# Editing a nanobody against a Bacillus PqqD family protein

The target is a PqqD family protein from Bacillus. The site considered here combines a strand, which offers backbone hydrogen bonds and aromatic side chains, with a helical surface of hydrophobic and charged residues.

Target sequence: MNIKQPNIIRNIKLTESDDEGVLLDIENGTYYGLDEVGLDIWKLIEQKKGFDDILKIISETYNTSHYEVIRDIEIFLKELKNKGLISWS

Starting nanobody: EVQLVESGGGLVQAGGSLRLSCAASGSTFSIIEMGWYRQAPGKQRVVVASITKTRLKFYSNSVKGRFTISRDNAKNTVYLQMNSLKPEDTAVYYCWLETENGGDYWGQGTQVTVSS

Here is the predicted structure of the unmutated complex.
């Protein structure tokens, strides 16, 4: 499926420690953990970056090709959507 | 055909730590999520923590800040590091996994007992 613009759809507090992140869903108290790459992607979503920008920035940050990371980013975004944290257009 | 082998349970004093492990074998489908549920005496089985293929982690509110879940995808193994244990954490802990074709599989459970 084509993802253009992921959007956060819950009231989320982000806390960072040692290149990892914790998301707290304030309304239901649910806790989510993010590794370094997941944290970087989440921050780009907070900045309203579209999928193409996220792909470009992550590829440059980790010195990898678009080809190598596009599927991992798509899977991660689908996981966030399945947990109800984001939607997209 | 899918087998889940749990280890690491036992008796520990309040404030102590335990590390649970669960290795999965025999799955022909990709494992999309793994995790832990627990069932205390007289209670329903409830989720403790889970972790996805790309390491998105979920924790129930009752264990936040005390438990850490991790996953070794090459070994199809999930781990639960349990710190600052409380008597309320006493339960049978069940390993669980979900496959991409929608299958759910459960371990036989391992007892965790936290004494005051």
């Amino acid at each position: 499926m084509n993802i253009k613009q992921p959007n956060i759809i819950r009231n989320i507090k982000l806390t960072e420690s040692d290149d990892e992140g914790v998301l707290l869903d304030i309304e239901n108290g649910t806790y989510y953990g993010l590794d370094e790459v997941g944290l970087d992607i989440w921050k780009l979503i907070e900045q309203k970056k579209g999928f193409d920008d996220i792909l470009k920035i992550i590829s440059e940050t980790y010195n990898t090709s678009h080809y190598e990371v596009i599927r991992d980013i798509e899977i991660f975004l689908k996981e966030l959507k399945n947990k109800g944290l984001i939607s997209w257009s | 055909e899918v087998q889940l082998v749990e280890s690491g349970g036992g008796l520990v004093q309040a404030g102590g730590s335990l590390r649970l492990s669960c290795a999965a074998s025999g799955s022909t489908f990709s494992i999309i999520e793994m995790g832990w549920y627990r069932q205390a005496p007289g209670k329903q089985r409830v989720v403790v923590a889970s972790i996805t293929k790309t390491r998105l982690k979920f924790y129930s509110n009752s264990v936040k800040g005390r438990f850490t879940i991790s996953r070794d995808n090459a070994k199809n193994t999930v781990y639960l590091q349990m710190n600052s244990l409380k008597p309320e954490d006493t339960a049978v802990y069940y390993c669980w996994l979900e496959t991409e074709n929608g299958g759910d599989y459960w371990g036989q459970g391992t007892q965790v007992t936290v004494s005051s």

All structures and outcomes here are computed by a model, and none is measured. Numbering is sequential along each chain and follows no antibody scheme.

On the target, the strand spans Gly29 to Leu34, flanked by Asn28 and Asp35 in loops. The helical surface presents Asp72, Ile75, Phe76, Glu79, Leu80 and Lys83. Each mutant is made from, and compared with, the best design so far, called the baseline.

## M34I and K53R

In the binder, Met34 of CDR1 has no lasting contact with the target, while Lys53 of CDR2 makes a backbone hydrogen bond to target Glu79. What happens when they become isoleucine and arginine?

Prediction: The model finds this mutant far more likely to bind, and both edits enter the baseline. Ile34 still makes no lasting contact, and Arg53 lies near target Arg71, another positive charge. These contacts do not explain the gain, and neither edit can be credited alone.

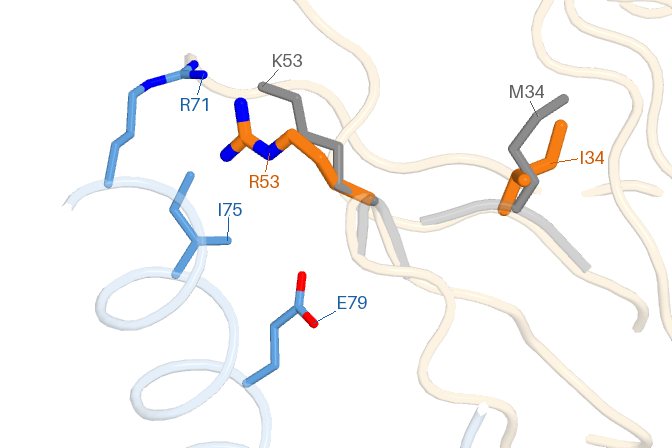
The K53R and M34I mutant near target Arg71, Ile75 and Glu79, with old side chains in gray, new ones in orange and target residues in blue. Each close-up shows one of several predicted models, with close polar atoms joined by dashes; only those that persist from model to model count as bonds in the text.

## T52S and T54S

Binder Thr52 and Thr54, in CDR2, both touch and hydrogen-bond to target Glu79, and Thr54 also rests against target Ile75 and Phe76. How does serine at both positions fare?

Prediction: Binding becomes far less likely by the model, which cannot place the nanobody reliably. The baseline stays. Serine keeps threonine's hydroxyl but lacks its methyl group, so lost hydrophobic contact may contribute, though this pair alone cannot show which edit matters.

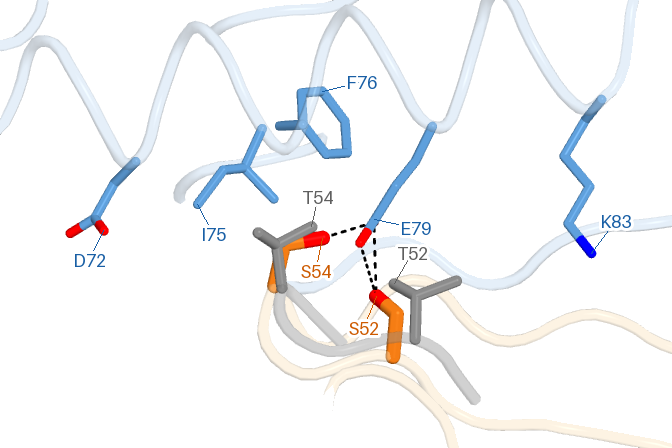
T52S and T54S with target Asp72, Ile75, Phe76, Glu79 and Lys83.

## L56N

Binder Leu56, in CDR2, sits between strand and helix, against target Tyr32, Phe76, Glu79 and Leu80. What does asparagine, similar in size but polar, do there?

Prediction: This mutant is far less likely to bind, by the model, and is set aside. No dependable bound arrangement emerges. An amide in this largely hydrophobic hollow would probably give up its bonds to water without finding replacements.

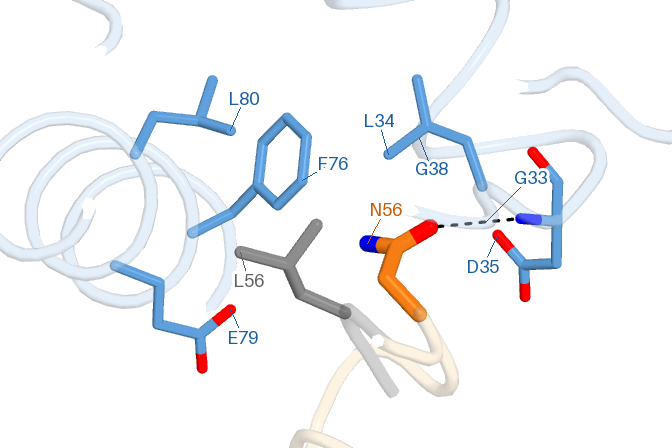
L56N among target residues including Gly33, Leu34, Phe76, Glu79 and Leu80.

## E33A

From CDR1, binder Glu33 forms a salt bridge with target Lys83. What follows from trimming it to alanine?

Prediction: The modelled likelihood of binding falls sharply, so Glu33 stays. The nanobody's position on the target becomes uncertain. Alanine has neither the charge nor the reach to pair with lysine, which suggests that the salt bridge helps anchor the binder.

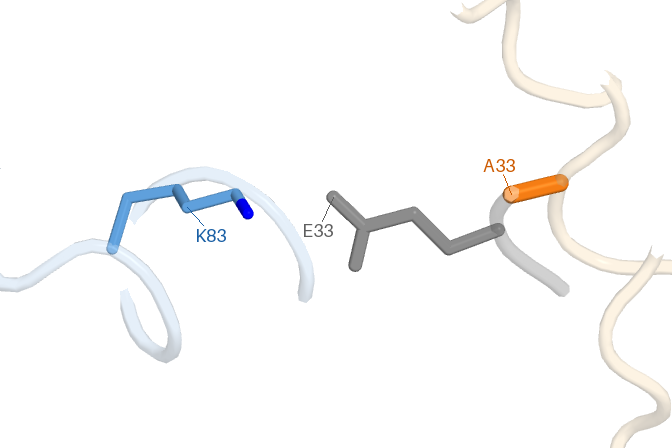
E33A beside target Lys83.

## F58Y

The ring of binder Phe58, in CDR2, lies against target Thr30 and Tyr32. Tyrosine adds a hydroxyl to that ring. What is the effect?

Prediction: By the model, binding is about as likely as before, and the baseline keeps Phe58. Tyr58 touches the same target residues. The shared aromatic ring seems to do the work, with the hydroxyl simply tolerated.

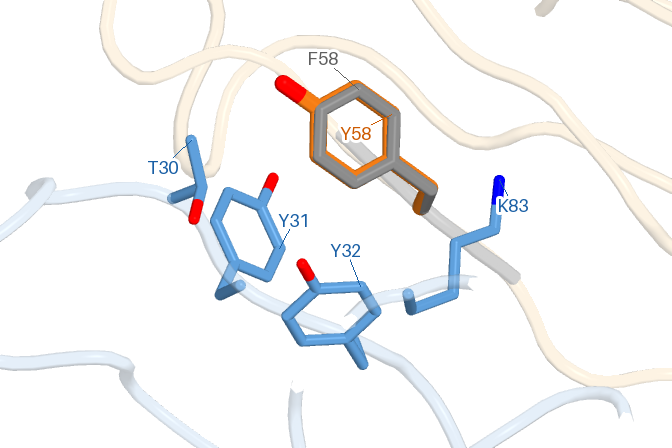
F58Y with target Thr30, Tyr31, Tyr32 and Lys83.

## L56F and Y59M

Binder Leu56 nestles among target Tyr32, Phe76, Glu79 and Leu80. Binder Tyr59, also in CDR2, leans on target Tyr31, and their backbones share a hydrogen bond. How do phenylalanine at 56 and methionine at 59 compare?

Prediction: Together they make binding far less likely in the model, and neither is kept. There is no trustworthy complex to inspect. Phenylalanine might crowd the hollow, and methionine removes an aromatic ring, but this mutant cannot separate those effects.

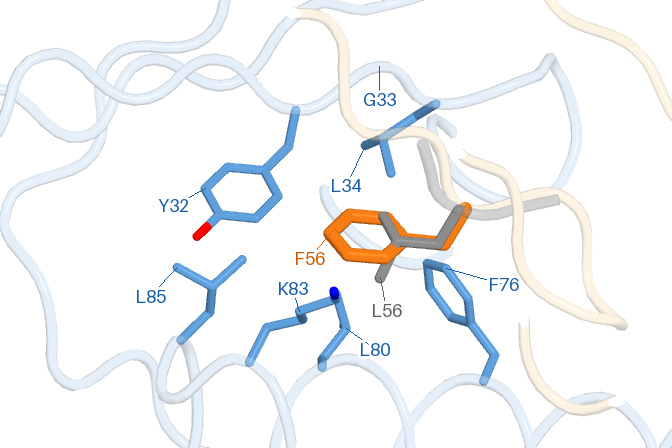
L56F among target residues including Tyr32, Phe76, Leu80 and Lys83.

## T28I

Binder Thr28, in CDR1, makes no consistent contact with the target. What comes of swapping it for the more hydrophobic isoleucine?

Prediction: The computed chance of binding is essentially unchanged, and the edit is not carried forward. Ile28 also stays clear of the target, so its added hydrophobic surface presumably has nothing there to engage.

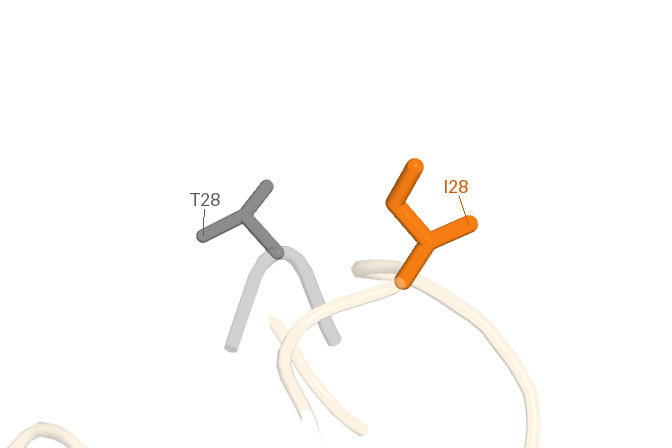
T28I, with the old binder laid onto the new pose and no target residue close enough to draw.

## T54Y and F58G

Binder Thr54 contacts target Ile75 and Phe76 and hydrogen-bonds to target Glu79, while binder Phe58 covers target Thr30 and Tyr32. What if the first grows into tyrosine and the second shrinks to glycine?

Prediction: The model rates the mutant far less likely to bind, leaving the baseline as it is. It finds no convincing placement. Tyrosine may be too bulky against the helix, and glycine removes a ring while loosening the backbone. Either or both could be responsible.

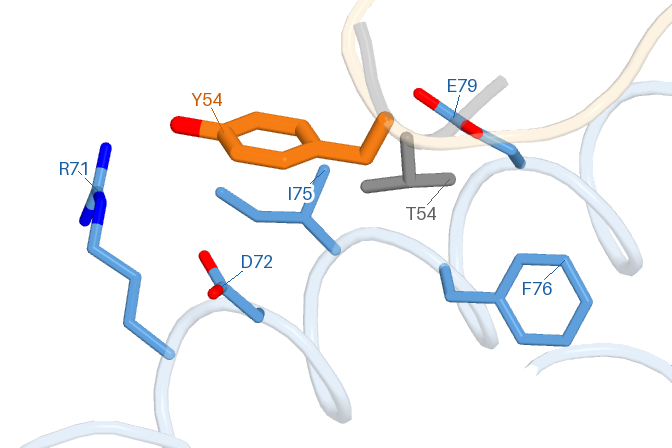
T54Y with target Arg71, Asp72, Ile75, Phe76 and Glu79.

## T52S

Binder Thr52 touches target Glu79 and hydrogen-bonds to it. How does serine behave here when binder Thr54 is left in place?

Prediction: This mutant is about as likely to bind as the baseline, by the model, and Thr52 is retained. Ser52 preserves both interactions, suggesting that the hydroxyl is enough. Elsewhere, binder Val63 gains contact with target Tyr31, and binder Thr54 loses its backbone hydrogen bond to target Glu79. The earlier double-serine loss therefore points to T54S, alone or in combination with T52S.

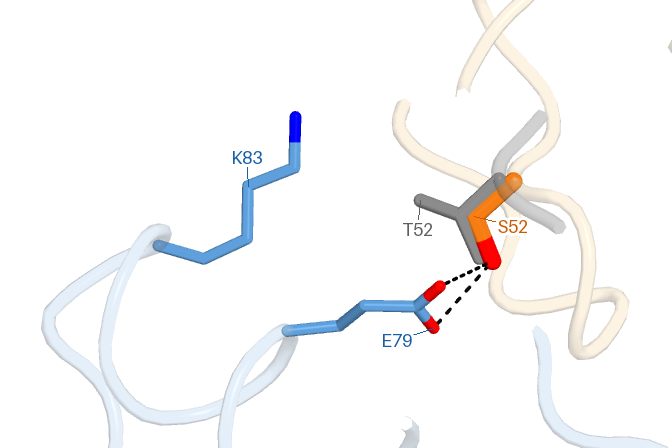
T52S beside target Glu79 and Lys83.

## S50A

Binder Ser50, in CDR2, only grazes target Lys83. Alanine removes its hydroxyl. How does the design respond?

Prediction: Binding is far less likely according to the model, so Ser50 remains. Ala50 has no persistent target contact. Losing so faint a touch hardly explains so large a drop. The hydroxyl might help organize neighboring binder residues, but that is conjecture.

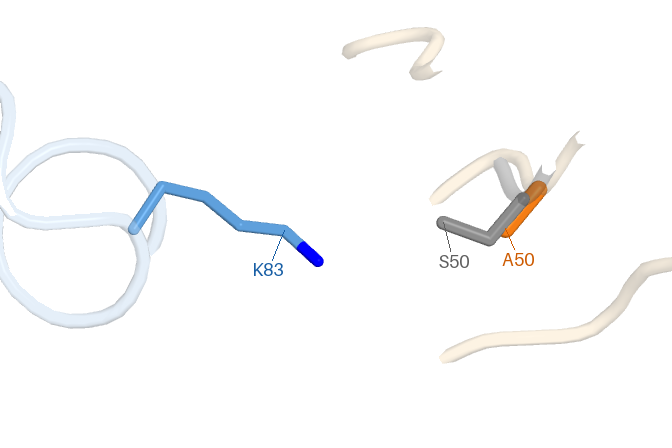
S50A with target Lys83.

## I32S and Y59M

Binder Ile32, in CDR1, brushes target Glu79, while binder Tyr59 rests on target Tyr31 and pairs with its backbone. What do serine at 32 and methionine at 59 bring?

Prediction: The pair is less likely to bind, by the model, and is not adopted. Ser32 still brushes Glu79, and Met59 keeps the backbone bond but loses the packing against Tyr31, a possible cause. Binder Arg53 gains a backbone hydrogen bond to target Glu79, and binder Asn61 shifts from target Gly29 to Tyr31.

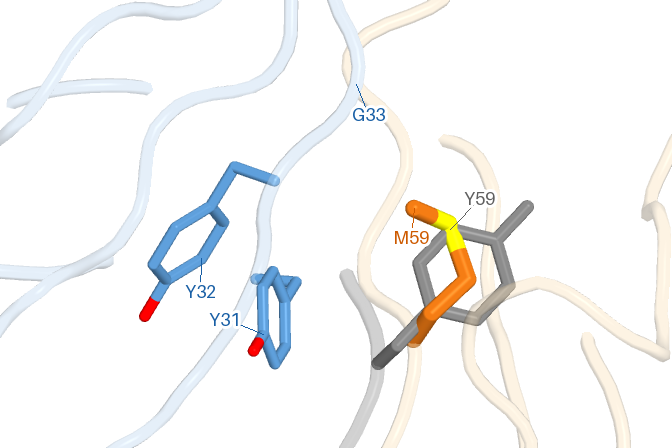
Y59M in the double mutant, with target Tyr31, Tyr32 and Gly33.

## Y59M

Binder Tyr59 meets target Tyr31 through both packing and a backbone hydrogen bond. What does methionine do as the only edit?

Prediction: The model makes binding far less likely, and Tyr59 stays. Again the backbone bond survives while the packing disappears, and a new hydrogen bond from binder Lys64 to target Tyr31 does not compensate. The flat ring probably suits Tyr31 better than a flexible chain does. The contacts leave unclear why the loss is milder alongside I32S. This edit could also account for the drop seen with L56F, leaving that edit's own effect unknown.

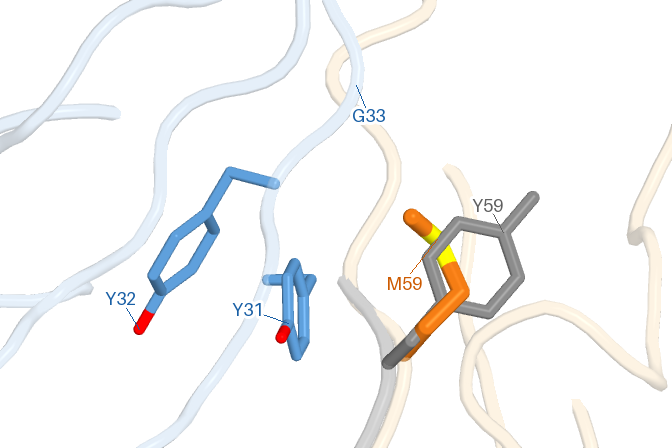
Y59M alone, with target Tyr31, Tyr32 and Gly33.

## F58L

Binder Phe58 lies across target Thr30 and Tyr32. Leucine is also hydrophobic, but branched and not aromatic. How does it compare?

Prediction: Leucine leaves the design less likely to bind in the model, so the baseline is unchanged. Leu58 still contacts target Thr30 and Tyr32 and also reaches target Lys83. Since tyrosine is tolerated here, a broad, flat ring probably fits this surface better, even though leucine finds another neighbor.

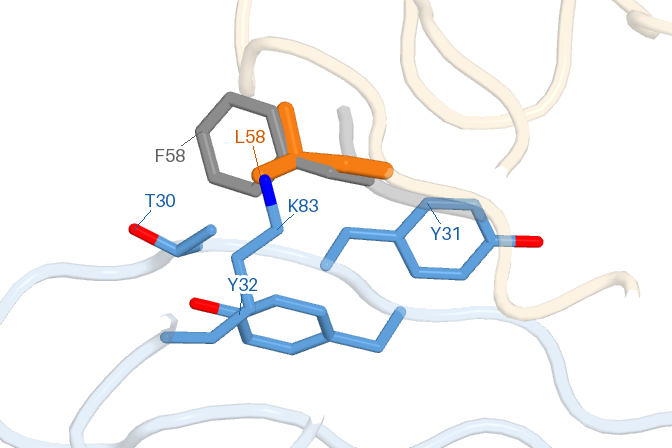
F58L with target Thr30, Tyr31, Tyr32 and Lys83.

## K57V

Binder Lys57, in CDR2, sits against target Gly33, with a hydrogen bond joining their backbones. What happens with valine, a residue common in strands?

Prediction: The modelled likelihood of binding goes down, and Lys57 is kept. Val57 maintains both the bond and the contact with Gly33, so the interactions offer no clear explanation. Lysine's length or charge may matter in a way they do not reveal.

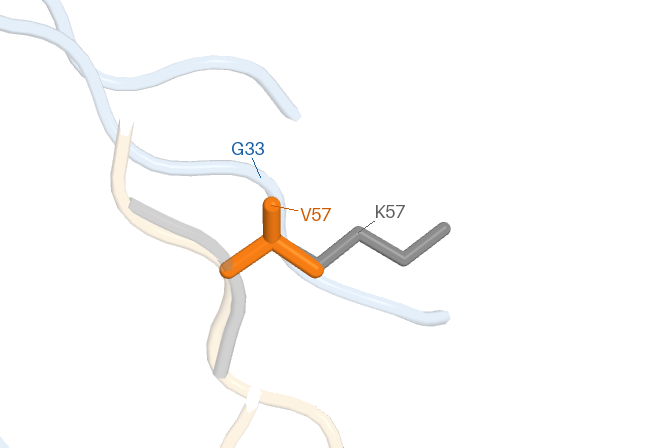
K57V beside target Gly33.

## R55S

Binder Arg55, in CDR2, forms a salt bridge with target Asp35, in the loop just past the strand. What is the effect of a small, neutral serine?

Prediction: By the model, this mutant is more likely to bind, and R55S joins the baseline. The salt bridge is gone, and Ser55 makes only glancing contact with target Gly33 and Asp35. That does not account for the gain. Perhaps holding a long, flexible arginine in place costs more than this charge pair returns.

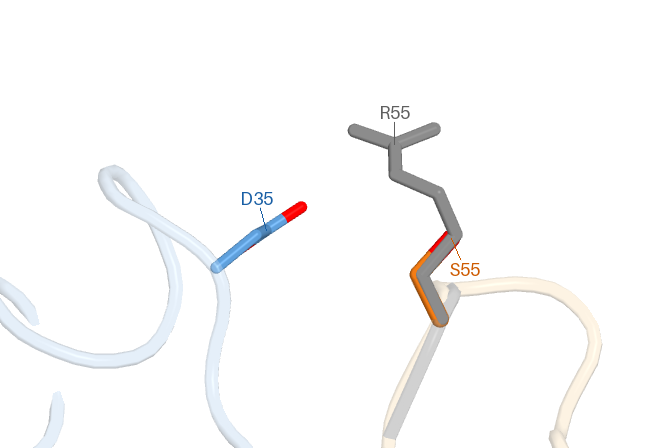
R55S beside target Asp35.

## N101D

Binder Asn101, in CDR3, has no stable contact with the target. Aspartate keeps its shape and adds a negative charge. What does that do?

Prediction: The model sees binding as about equally likely, and the baseline keeps Asn101. Asp101 forms no stable contact either, so the charge probably lies too far from the site to matter.

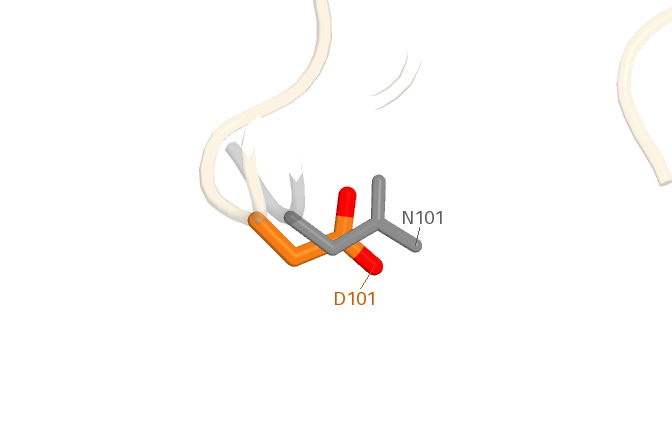
N101D, with no target residue near enough to draw.

## The resulting design

The best design overall carries M34I, K53R and R55S. By the model, it is far more likely to bind than the starting nanobody, and its interface is predicted with confidence.

Final sequence: EVQLVESGGGLVQAGGSLRLSCAASGSTFSIIEIGWYRQAPGKQRVVVASITRTSLKFYSNSVKGRFTISRDNAKNTVYLQMNSLKPEDTAVYYCWLETENGGDYWGQGTQVTVSS

In this complex, binder Arg53 rests against target Ile75 and makes a backbone hydrogen bond to target Glu79, while binder Asn61, in the framework, touches target Gly29.

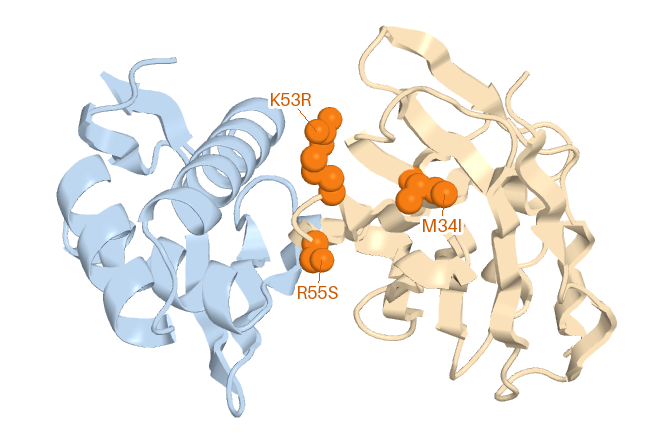
The whole final complex, with the target in pale blue, the binder in pale orange and side chains that differ from the start as orange spheres.

## What this target wants from a binder

The predictions favor an interface carried by CDR2, spanning the target's strand and helix. Along the strand, binder positions 57 and 59 pair with the backbones of target Gly33 and Tyr31. Their side chains matter too: lysine is preferred to valine at 57, and tyrosine to methionine at 59. Binder position 58 favors an aromatic ring, phenylalanine or tyrosine, over target Thr30 and Tyr32.

Toward the helix, the model favors binder Leu56 in the hydrophobic hollow, Thr54 against target Ile75, Phe76 and Glu79, and a small hydroxyl-bearing residue at binder position 52. It also favors binder Glu33 paired with target Lys83. The binder's Ser50, Ser55 and combination of Ile34 with Arg53 are preferred for reasons the contacts do not establish.

The predictions argue against making binder position 56 polar, removing the charge at 33 or the hydroxyl at 50, and giving up the rings at 58 and 59. Replacing Thr54 looks risky, though it is tested only in double mutants. Edits at binder positions 28 and 101, away from the site, make little predicted difference.